Scientist: The target is a BON domain-containing protein from Armatimonas, possibly just one domain of it: MEANKHLAQKSLAAKSIEEKLKNNRTLRDVRREMGKFCLDCTKITLSIRRGTLTIFGKFAPLSGNESIFSDELKALTRALQGMAEVDKVIFQ

The starting binder is an antibody Fv: VH: QVQLVQSGAEVKKPGASVKVSCKASGYIFDLSQINWMRQAPGQGLEWMGWIFPLNGNTTYADKFQGRVTFTLDTSISTAYMELSRLRSDDTAVYYCAREYVPPNGVPLFDIWGQGTLVTVSS VL: DVVMTQSPLSLPVTLGQPASISCRSSQSLLDDEGINYLHWYLQKPGQSPQLLIYEVSNRFSGVPDRFSGSGSGTDFTLKISRVEAEDVGVYYCMQTFEEPPTFGQGTKLEIK

The predicted pose of the binder on its target:
């Protein structure tokens, strides 16, 4: 009884750590992808849970690239939605 | 003053189409998914799908795939749901809702339109 | 699809008395970080649904503290400590753990 509860708790803890490691890799890949676009991402915070990528804050155009801002944001969003670990992108 | 305001009630015959509008105000329309639900009289709520105004990307619930189309007019911050080949069991109140994720949270619908009654009768 | 089952479906209550609504999901709504994707809505007569409680136990802005939520995994409870006339309507639990998001059948709260 007690041993089974202890083993179950260890198994849940191990799954939680692995999920956090996978999420950290995904967020690094998201940041790398964001760097390919002419967007100021310095005020952006990211989280990912079960394939839902939530982007907090506001993108700004890079200086001299104001006219392409909307196109760049749309292109980034499509690229992020194409990533294996990202099922949905939500802006907040 | 965040609001979603929907178009008025409609009466349709079987086989027709209906297009319901959902006008947003008080927030940045492009940045939040609009989800569509319906509620048959005396019944619970049923999800139909969502549209992302930023890029027009859509997801449709399997039950409605091929019959429902979500569209946008971003110049007036408005989303549309069109349901075709209407049947009597499509009689329902149709709702749009804004998707929201609280800080460190998970998705939910925080703001709903007032609903649009669509009646399908012969 | 995740099936959400509410009980009771009809809940007559005397004003000032407590009320309790149960919601069960066909699969766990608990993620690996300890978050349950379970939310409660109230649909007052003639109105659209409004958010009451998100992530099991967090009251949404403007919701009175007589509303509370508890539970985890597959079993969840909404409680109203003292029912007021304005609490009349249909209560829904909703999950956003899997797409499609799904709702319980609703619990109609009425004043006796």
């Amino acid at each position: 009884m007690e041993a089974n509860k202890h083993l179950a708790q260890k198994s849940l803890a191990a799954k939680s750590i692995e999920e956090k490691l996978k999420n950290n890799r995904t967020l690094r890949d998201v940041r790398r992808e964001m760097g390919k676009f002419c967007l100021d991402c310095t005020k952006i915070t990211l989280s990912i849970r079960r394939g839902t990528l939530t982007i907090f804050g506001k993108f700004a155009p890079l200086s001299g690239n104001e006219s392409i801002f909307s196109d760049e944001l749309k292109a980034l969003t499509r690229a992020l939605q194409g990533m294996a670990e990202v099922d949905k992108v939500i802006f907040q | 003053q965040v609001q979603l305001v929907q178009s008025g009630a409609e009466v349709k015959k079987p086989g027709a189409s209906v297009k319901v509008s959902c006008k947003a105000s008080g927030y940045i329309f492009d940045l939040s998914q609009i989800n569509w639900m319906r509620q048959a009289p005396g019944q619970g709520l049923e999800w139909m799908g969502w549209i992302f105004p930023l890029n027009g990307n859509t997801t449709y619930a399997d039950k409605f795939q091929g019959r429902v189309t979500f569209t946008l007019d971003t110049s007036i911050s408005t989303a549309y749901m069109e349901l075709s080949r209407l049947r009597s069991d499509d009689t329902a109140v149709y709702y749009c809702a804004r998707e929201y994720v609280p800080p460190n949270g998970v998705p939910l619908f925080d703001i709903w339109g007032q609903g649009t009654l669509v009646t399908v009768s012969s | 699809d995740v099936v959400m089952t509410q009980s009771p479906l009809s809940l007559p209550v005397t004003l000032g008395q407590p009320a309790s609504i149960s919601c069960r999901s066909s699969q766990s709504l608990l993620d690996d970080e300890g978050i349950n994707y379970l939310h409660w809505y109230l649909q007052k007569p003639g109105q659209s649904p409004q958010l009451l409680i998100y992530e099991v136990s967090n009251r949404f802005s403007g919701v009175p503290d007589r509303f509370s939520g508890s539970g985890s995994g597959t079993d969840f409870t909404l409680k109203i400590s003292r029912v007021e006339a304005e609490d009349v309507g249909v209560y829904y639990c909703m999950q956003t753990f899997e797409e499609p998001p799904t709702f319980g059948q609703g619990t109609k709260l009425e004043i006796k």

What does the site look like?

Colleague: The target's strands present Thr54, Phe56, Lys88, Ile90 and Phe91, and a helix adds Lys74, Thr77 and Gln81. The heavy chain covers that area, while the light chain meets Arg49, Arg50 and a helix carrying Ser16 and Glu19. Binder residues take H: or L: for heavy or light, target residues have no prefix, and numbering is sequential along each chain. All structures and effects here are computed, not measured, with each effect resting on how a predicted interface scores.

Scientist: What does H:Val101Leu do in the first round?

Colleague: It brings a large predicted loss, so the start remains the incumbent, our best design so far. H:Val101 in CDR-H3 rests against Thr54 and Ile90, whereas the leucine variant has no reliable placement. Leucine is hydrophobic too, so its longer reach or different branching may fit these strands poorly.

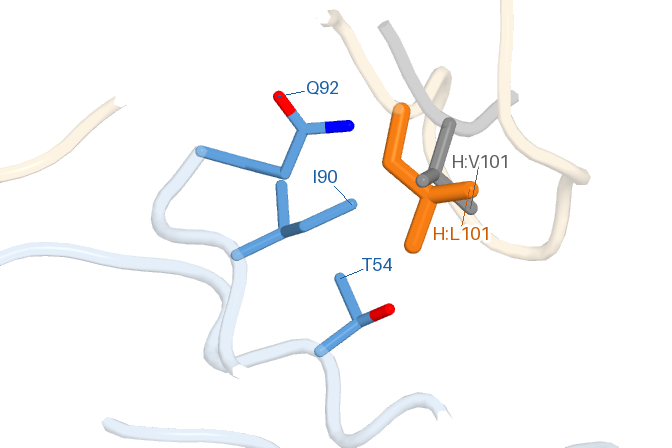
H:Val101Leu with the old side chain gray, the new one orange, and target Thr54, Ile90 and Gln92 blue. Only one of the repeated predictions is pictured each time, with dashes for its possible hydrogen bonds; the discussion ignores those that don't recur across predictions.

Scientist: What about L:Leu30Val with L:Ile35Tyr?

Colleague: The pair scores below the incumbent. In CDR-L1, L:Leu30 makes no consistent target contact and L:Ile35 only grazes Arg49. The variant's pose is uncertain, and those sparse contacts do not explain the loss or say which swap causes it.

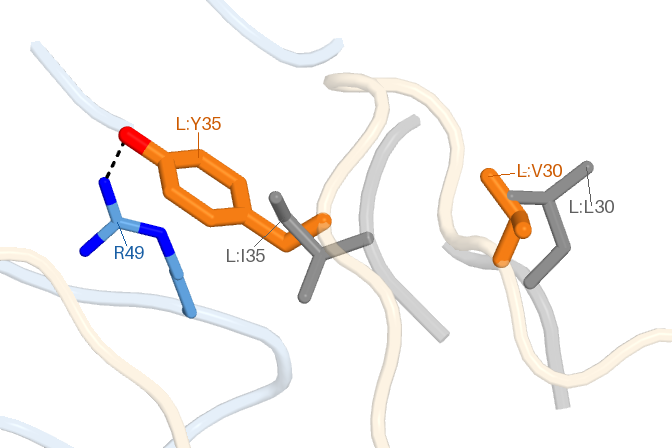
L:Ile35Tyr and L:Leu30Val with target Arg49.

Scientist: And H:Ser32Ala together with H:Pro102Ala?

Colleague: They come out far behind in the prediction. H:Ser32 in CDR-H1 just brushes Phe91, as H:Pro102 in CDR-H3 does Phe56, and the variant cannot be placed with confidence. Losing a hydroxyl or a rigid proline could alter loop shape, though the two effects are not separated.

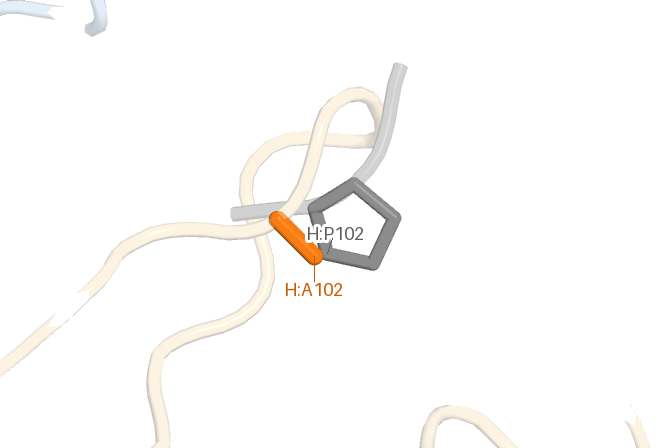
H:Pro102Ala, with no target residue close enough to draw.

Scientist: How do H:Phe52Tyr and H:Asn55Phe fare in CDR-H2?

Colleague: Together they are predicted to weaken binding. H:Phe52 lies against Thr77 and Phe91, and H:Asn55 hydrogen-bonds to Gln81. Both swaps add bulk, and a phenylalanine side chain cannot make that bond, but without a dependable pose the cause stays open.

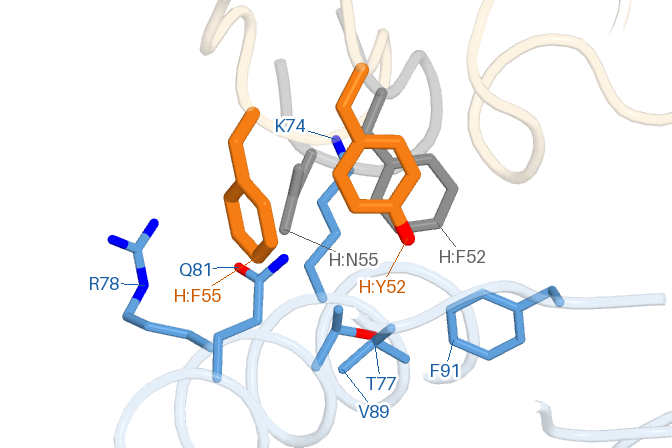
H:Asn55Phe and H:Phe52Tyr with target residues including Thr77, Gln81 and Phe91.

Scientist: What happens with L:Phe97Val?

Colleague: Predicted binding is weaker. L:Phe97 in CDR-L3 holds Arg50 through packing and a backbone hydrogen bond. The variant's contacts are unresolved, but a small valine probably offers the long arginine side chain less support than a broad ring does.

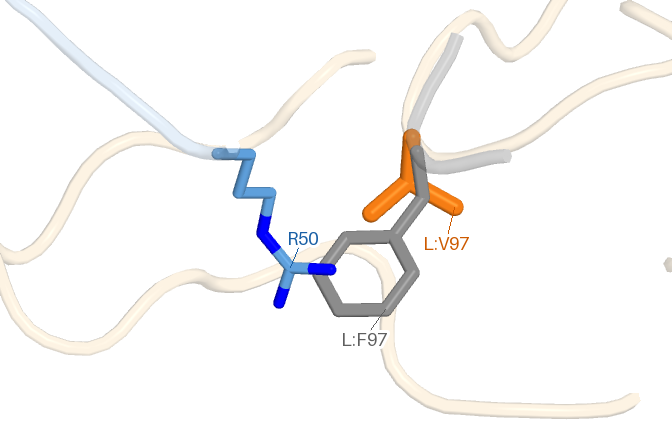
L:Phe97Val beside target Arg50.

Scientist: And H:Leu108Ala?

Colleague: That is a predicted loss. H:Leu108 in CDR-H3 has no lasting contact with the target, and the alanine variant has no clear pose, so contacts give no explanation. The leucine may support the loop from within the antibody.

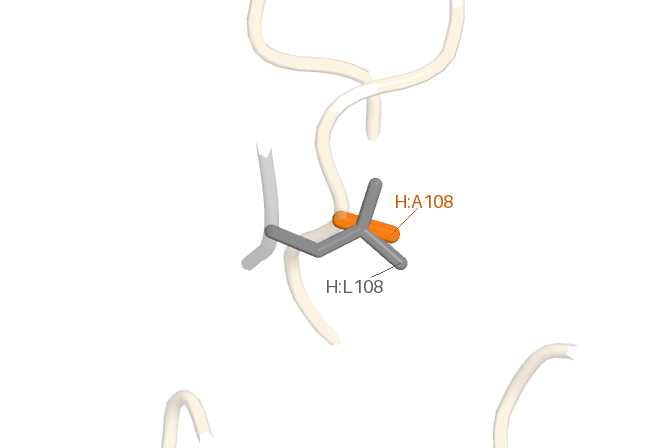
H:Leu108Ala, with no target residue within drawing range.

Scientist: What does L:Tyr37Asn do?

Colleague: It scores far below the incumbent. L:Tyr37 in CDR-L1 presses against Arg50, and with asparagine there is no trustworthy arrangement of the complex. Replacing either aromatic neighbour of Arg50 has now cost something, which suggests that this target loop residue suits flat rings beside its guanidinium group and aliphatic stem.

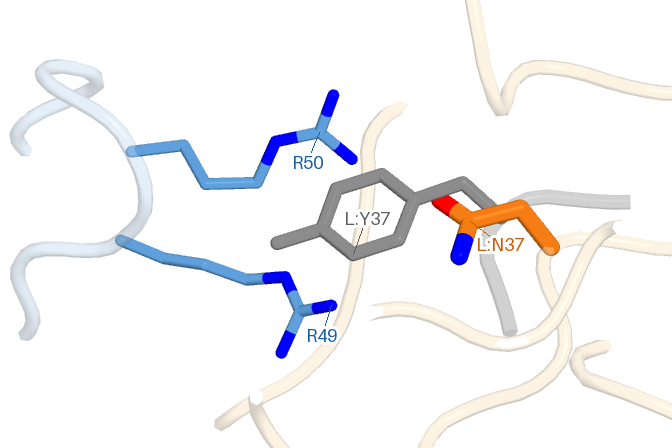
L:Tyr37Asn near target Arg49 and Arg50.

Scientist: What about H:Phe52Tyr alone?

Colleague: It comes out behind in the prediction. Phenylalanine sits against Thr77 and Phe91, while the tyrosine variant's position is uncertain. The added hydroxyl may lack room or a polar partner. Since this swap is enough for a loss, the earlier pair says little about phenylalanine at H:55.

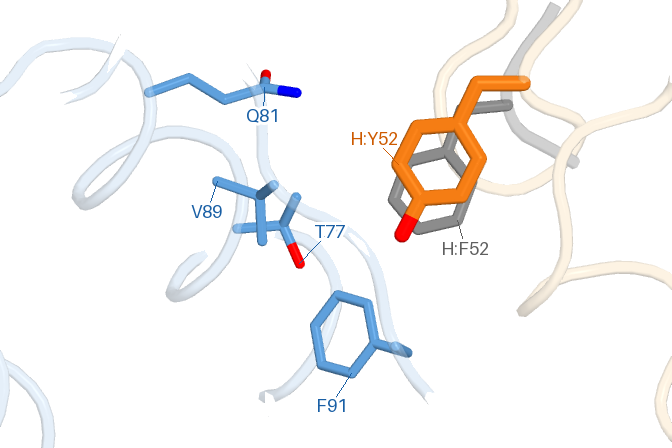
H:Phe52Tyr among target Thr77, Gln81, Val89 and Phe91.

Scientist: How does H:Tyr100Asp score?

Colleague: It is predicted to weaken binding sharply. H:Tyr100 in CDR-H3 leans on Gln92, and the aspartate variant gives no reliable contacts to compare. Trading a large ring for a short, charged group may remove packing and put a carboxylate where it is poorly solvated.

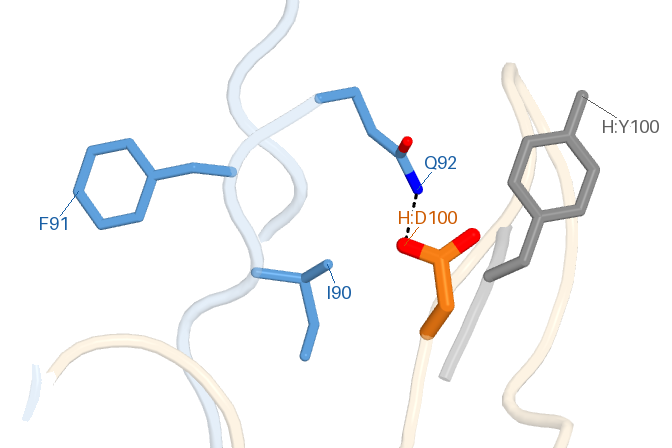
H:Tyr100Asp alongside target Ile90, Phe91 and Gln92.

Scientist: And H:Pro103Asp, further along that loop?

Colleague: It scores below the incumbent. The proline only skims Phe56, and the variant's pose is unresolved. A plausible reading is that a carboxylate makes a poor neighbour for that aromatic patch.

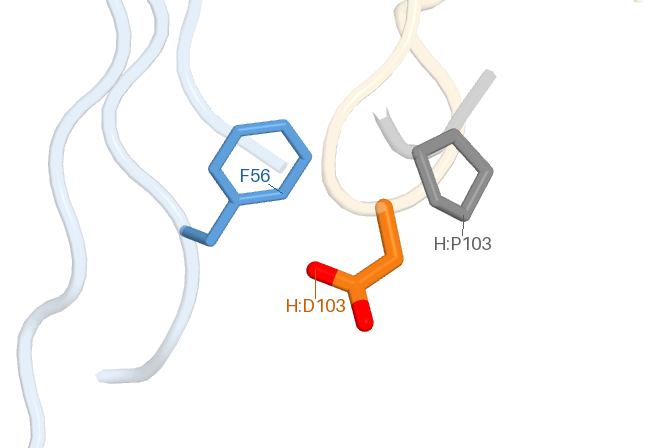
H:Pro103Asp near target Phe56.

Scientist: What does H:Glu99Ile give?

Colleague: A predicted gain, and it becomes the incumbent. Glutamate at this CDR-H3 position forms a salt bridge with Lys88 and contacts Ile90, while isoleucine keeps only the Ile90 contact. Elsewhere, the light chain's L:Glu99 picks up a salt bridge to Lys88, and H:Val101 packs against Gln92 in place of H:Tyr100. Hydrogen bonds from H:Gln33 to the Val89 backbone and from H:Asn55 to Gln81 disappear. A nonpolar partner for Ile90 seems worth those losses, perhaps helped by another acid serving Lys88.

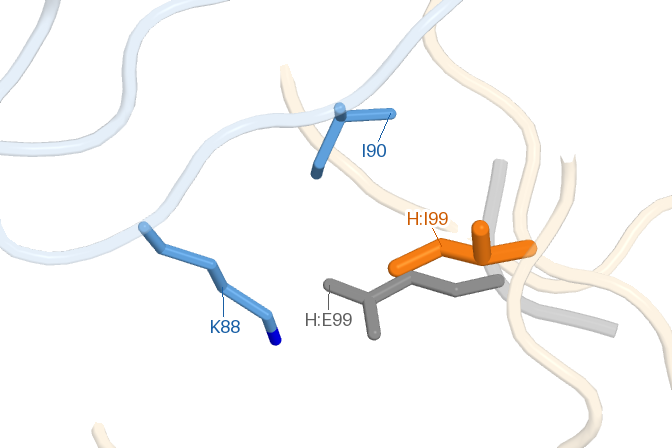
H:Glu99Ile with target Lys88 and Ile90.

Scientist: On that background, what about H:Tyr100Phe?

Colleague: The prediction is essentially unchanged, and the incumbent stays. Either ring makes only glancing contact with Gln92. The hydroxyl looks dispensable, so the earlier aspartate result more likely reflects the missing ring or added charge, although the background differs.

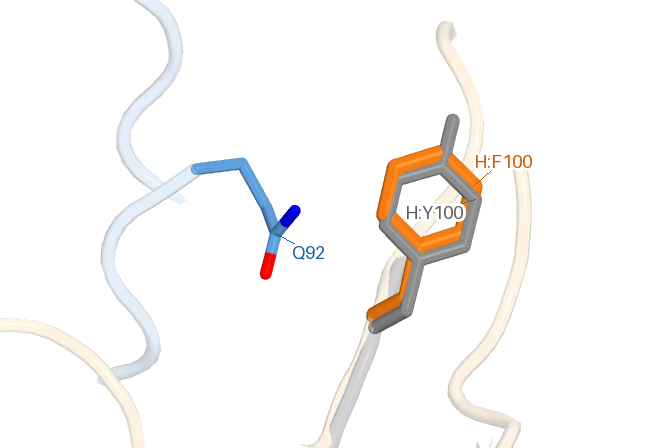
H:Tyr100Phe beside target Gln92.

Scientist: And H:Gly105Asp with H:Val106Pro?

Colleague: Predicted binding is much weaker. Both original CDR-H3 residues lie at the fringe of Arg49, and the variant has no convincing pose. An acid near arginine might seem attractive, but removing glycine and adding proline both restrict the backbone, and either could distort the loop.

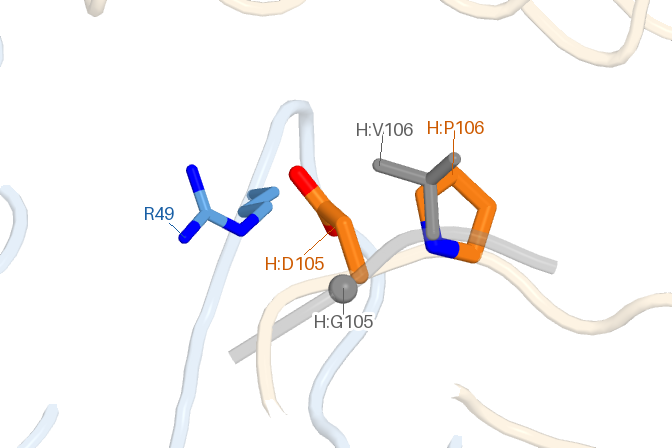
H:Gly105Asp and H:Val106Pro laid onto the earlier design's pose, with target Arg49.

Scientist: What comes of H:Gln33His with H:Pro103Phe?

Colleague: The pair comes out ahead in the prediction, and both swaps are carried forward. In CDR-H1, glutamine hardly reaches Lys88, whereas histidine packs against it. In CDR-H3, proline's faint contact with Phe56 gives way to phenylalanine resting on both Thr45 and Phe56. Each ring appears to cover more of the strands, so neither gets sole credit. The result does suggest that H:103 can do without proline, and that aspartate's own chemistry is the trouble in the earlier round.

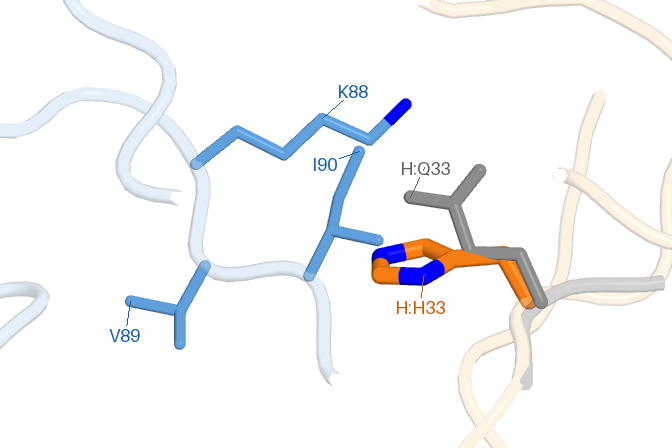
H:Gln33His with target Lys88, Val89 and Ile90.

Scientist: How about H:Pro107Asn with L:Glu98Asn?

Colleague: That round is a predicted loss. H:107 in CDR-H3 grazes Ile90 with either side chain, while L:98 in CDR-L3 exchanges its salt bridge to Arg50 for a hydrogen bond. Losing the charge pairing is a reasonable suspect, but the proline swap could contribute too.

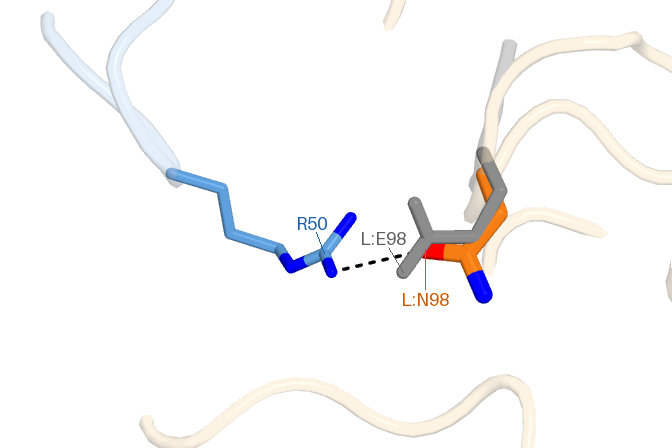
L:Glu98Asn beside target Arg50.

Scientist: What does H:Asn55Leu do?

Colleague: It is predicted to strengthen binding and joins the incumbent. This CDR-H2 asparagine, already without its hydrogen bond, only brushes Thr77 and Gln81. Leucine settles against Lys74, Thr77 and Arg78, and H:Phe52 regains packing with Thr77. Lysine and arginine have long hydrocarbon stems and threonine has a methyl group, which probably lets this polar-looking helix accommodate a nonpolar side chain.

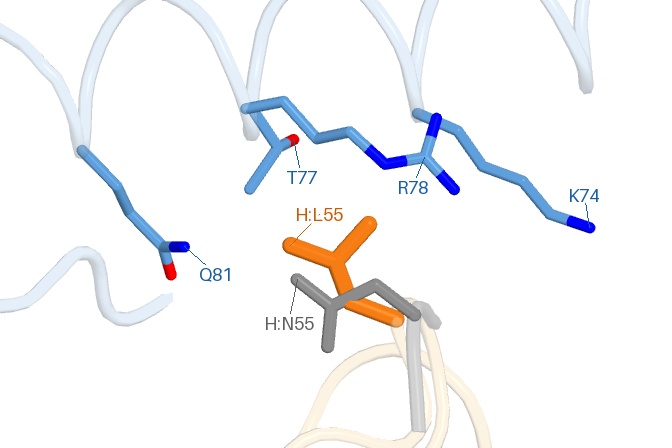
H:Asn55Leu with target Lys74, Thr77, Arg78 and Gln81.

Scientist: And H:Val106Ile?

Colleague: It scores about level with the incumbent and is not kept. Both side chains make marginal contact with Arg49 from CDR-H3, so the extra carbon seems to add little. The salt bridge from L:Asp31 to Arg49 drops out, with no clear net cost.

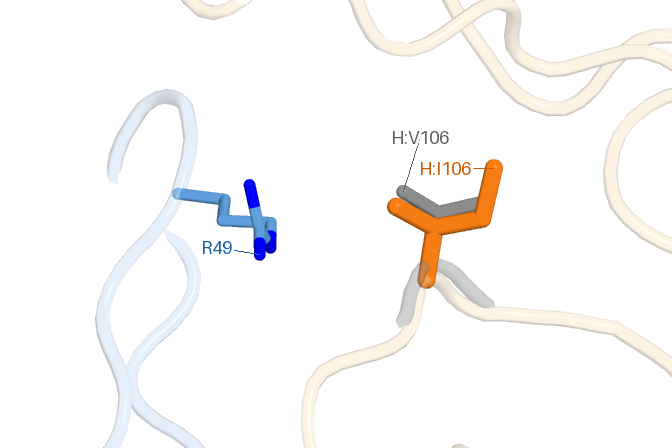
H:Val106Ile near target Arg49.

Scientist: What about L:Asp32Glu?

Colleague: Predicted binding is about the same, so aspartate stays. Both acids at this CDR-L1 position make a backbone hydrogen bond with Ser16. Packing shifts from Glu19 to Lys15, but the negative charge remains close to Glu19, so any repulsion presumably persists.

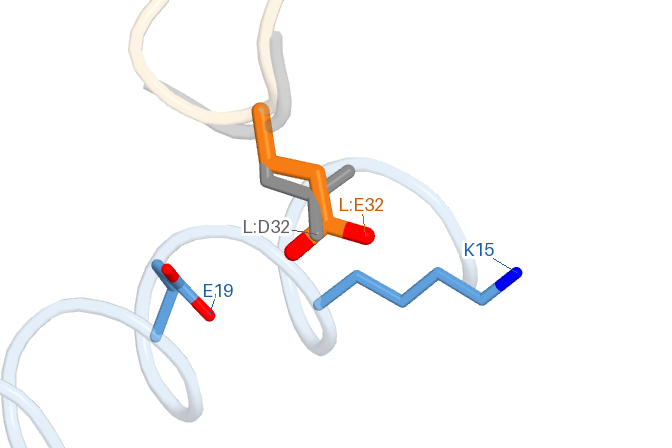
L:Asp32Glu with target Lys15 and Glu19.

Scientist: Which design ranks highest overall?

Colleague: The one carrying H:Gln33His, H:Asn55Leu, H:Glu99Ile and H:Pro103Phe, with the light chain unchanged. It scores far above the start, and its interface is predicted with confidence. Its sequence is: VH: QVQLVQSGAEVKKPGASVKVSCKASGYIFDLSHINWMRQAPGQGLEWMGWIFPLLGNTTYADKFQGRVTFTLDTSISTAYMELSRLRSDDTAVYYCARIYVPFNGVPLFDIWGQGTLVTVSS VL: DVVMTQSPLSLPVTLGQPASISCRSSQSLLDDEGINYLHWYLQKPGQSPQLLIYEVSNRFSGVPDRFSGSGSGTDFTLKISRVEAEDVGVYYCMQTFEEPPTFGQGTKLEIK

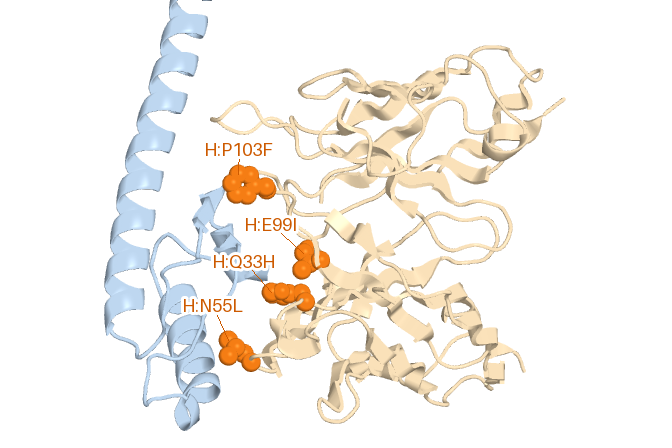
The whole final complex, with the target pale blue, the binder pale orange and side chains that differ from the start as orange spheres.

Scientist: So what does this target want from a binder?

Colleague: On the strands, the predictions favor closely fitted nonpolar side chains: H:Ile99 and H:Val101 at Ile90, and H:Leu31 and H:Phe52 at Phe91. Rings extend that surface, with H:Trp50 and H:His33 at Lys88 and H:Phe103 at Thr45 and Phe56, though the evidence for H:His33 and H:Phe103 is joint. H:Leu54 and H:Leu55 cover the helix around Thr77.

Around the arginines, they favor acids and aromatics. L:Asp31 and L:Glu33 pair with Arg49, which also makes a backbone hydrogen bond with H:Asn104, while L:Tyr37, L:Phe97 and L:Glu98 surround Arg50.

They argue against shrinking the rings beside Arg50, placing aspartate at H:100 or H:103, and even modest enlargements to leucine at H:101 or tyrosine at H:52. They also favor keeping H:Leu108 and, less certainly, H:Pro102 and H:Gly105, which make little or no target contact but may hold CDR-H3 in shape.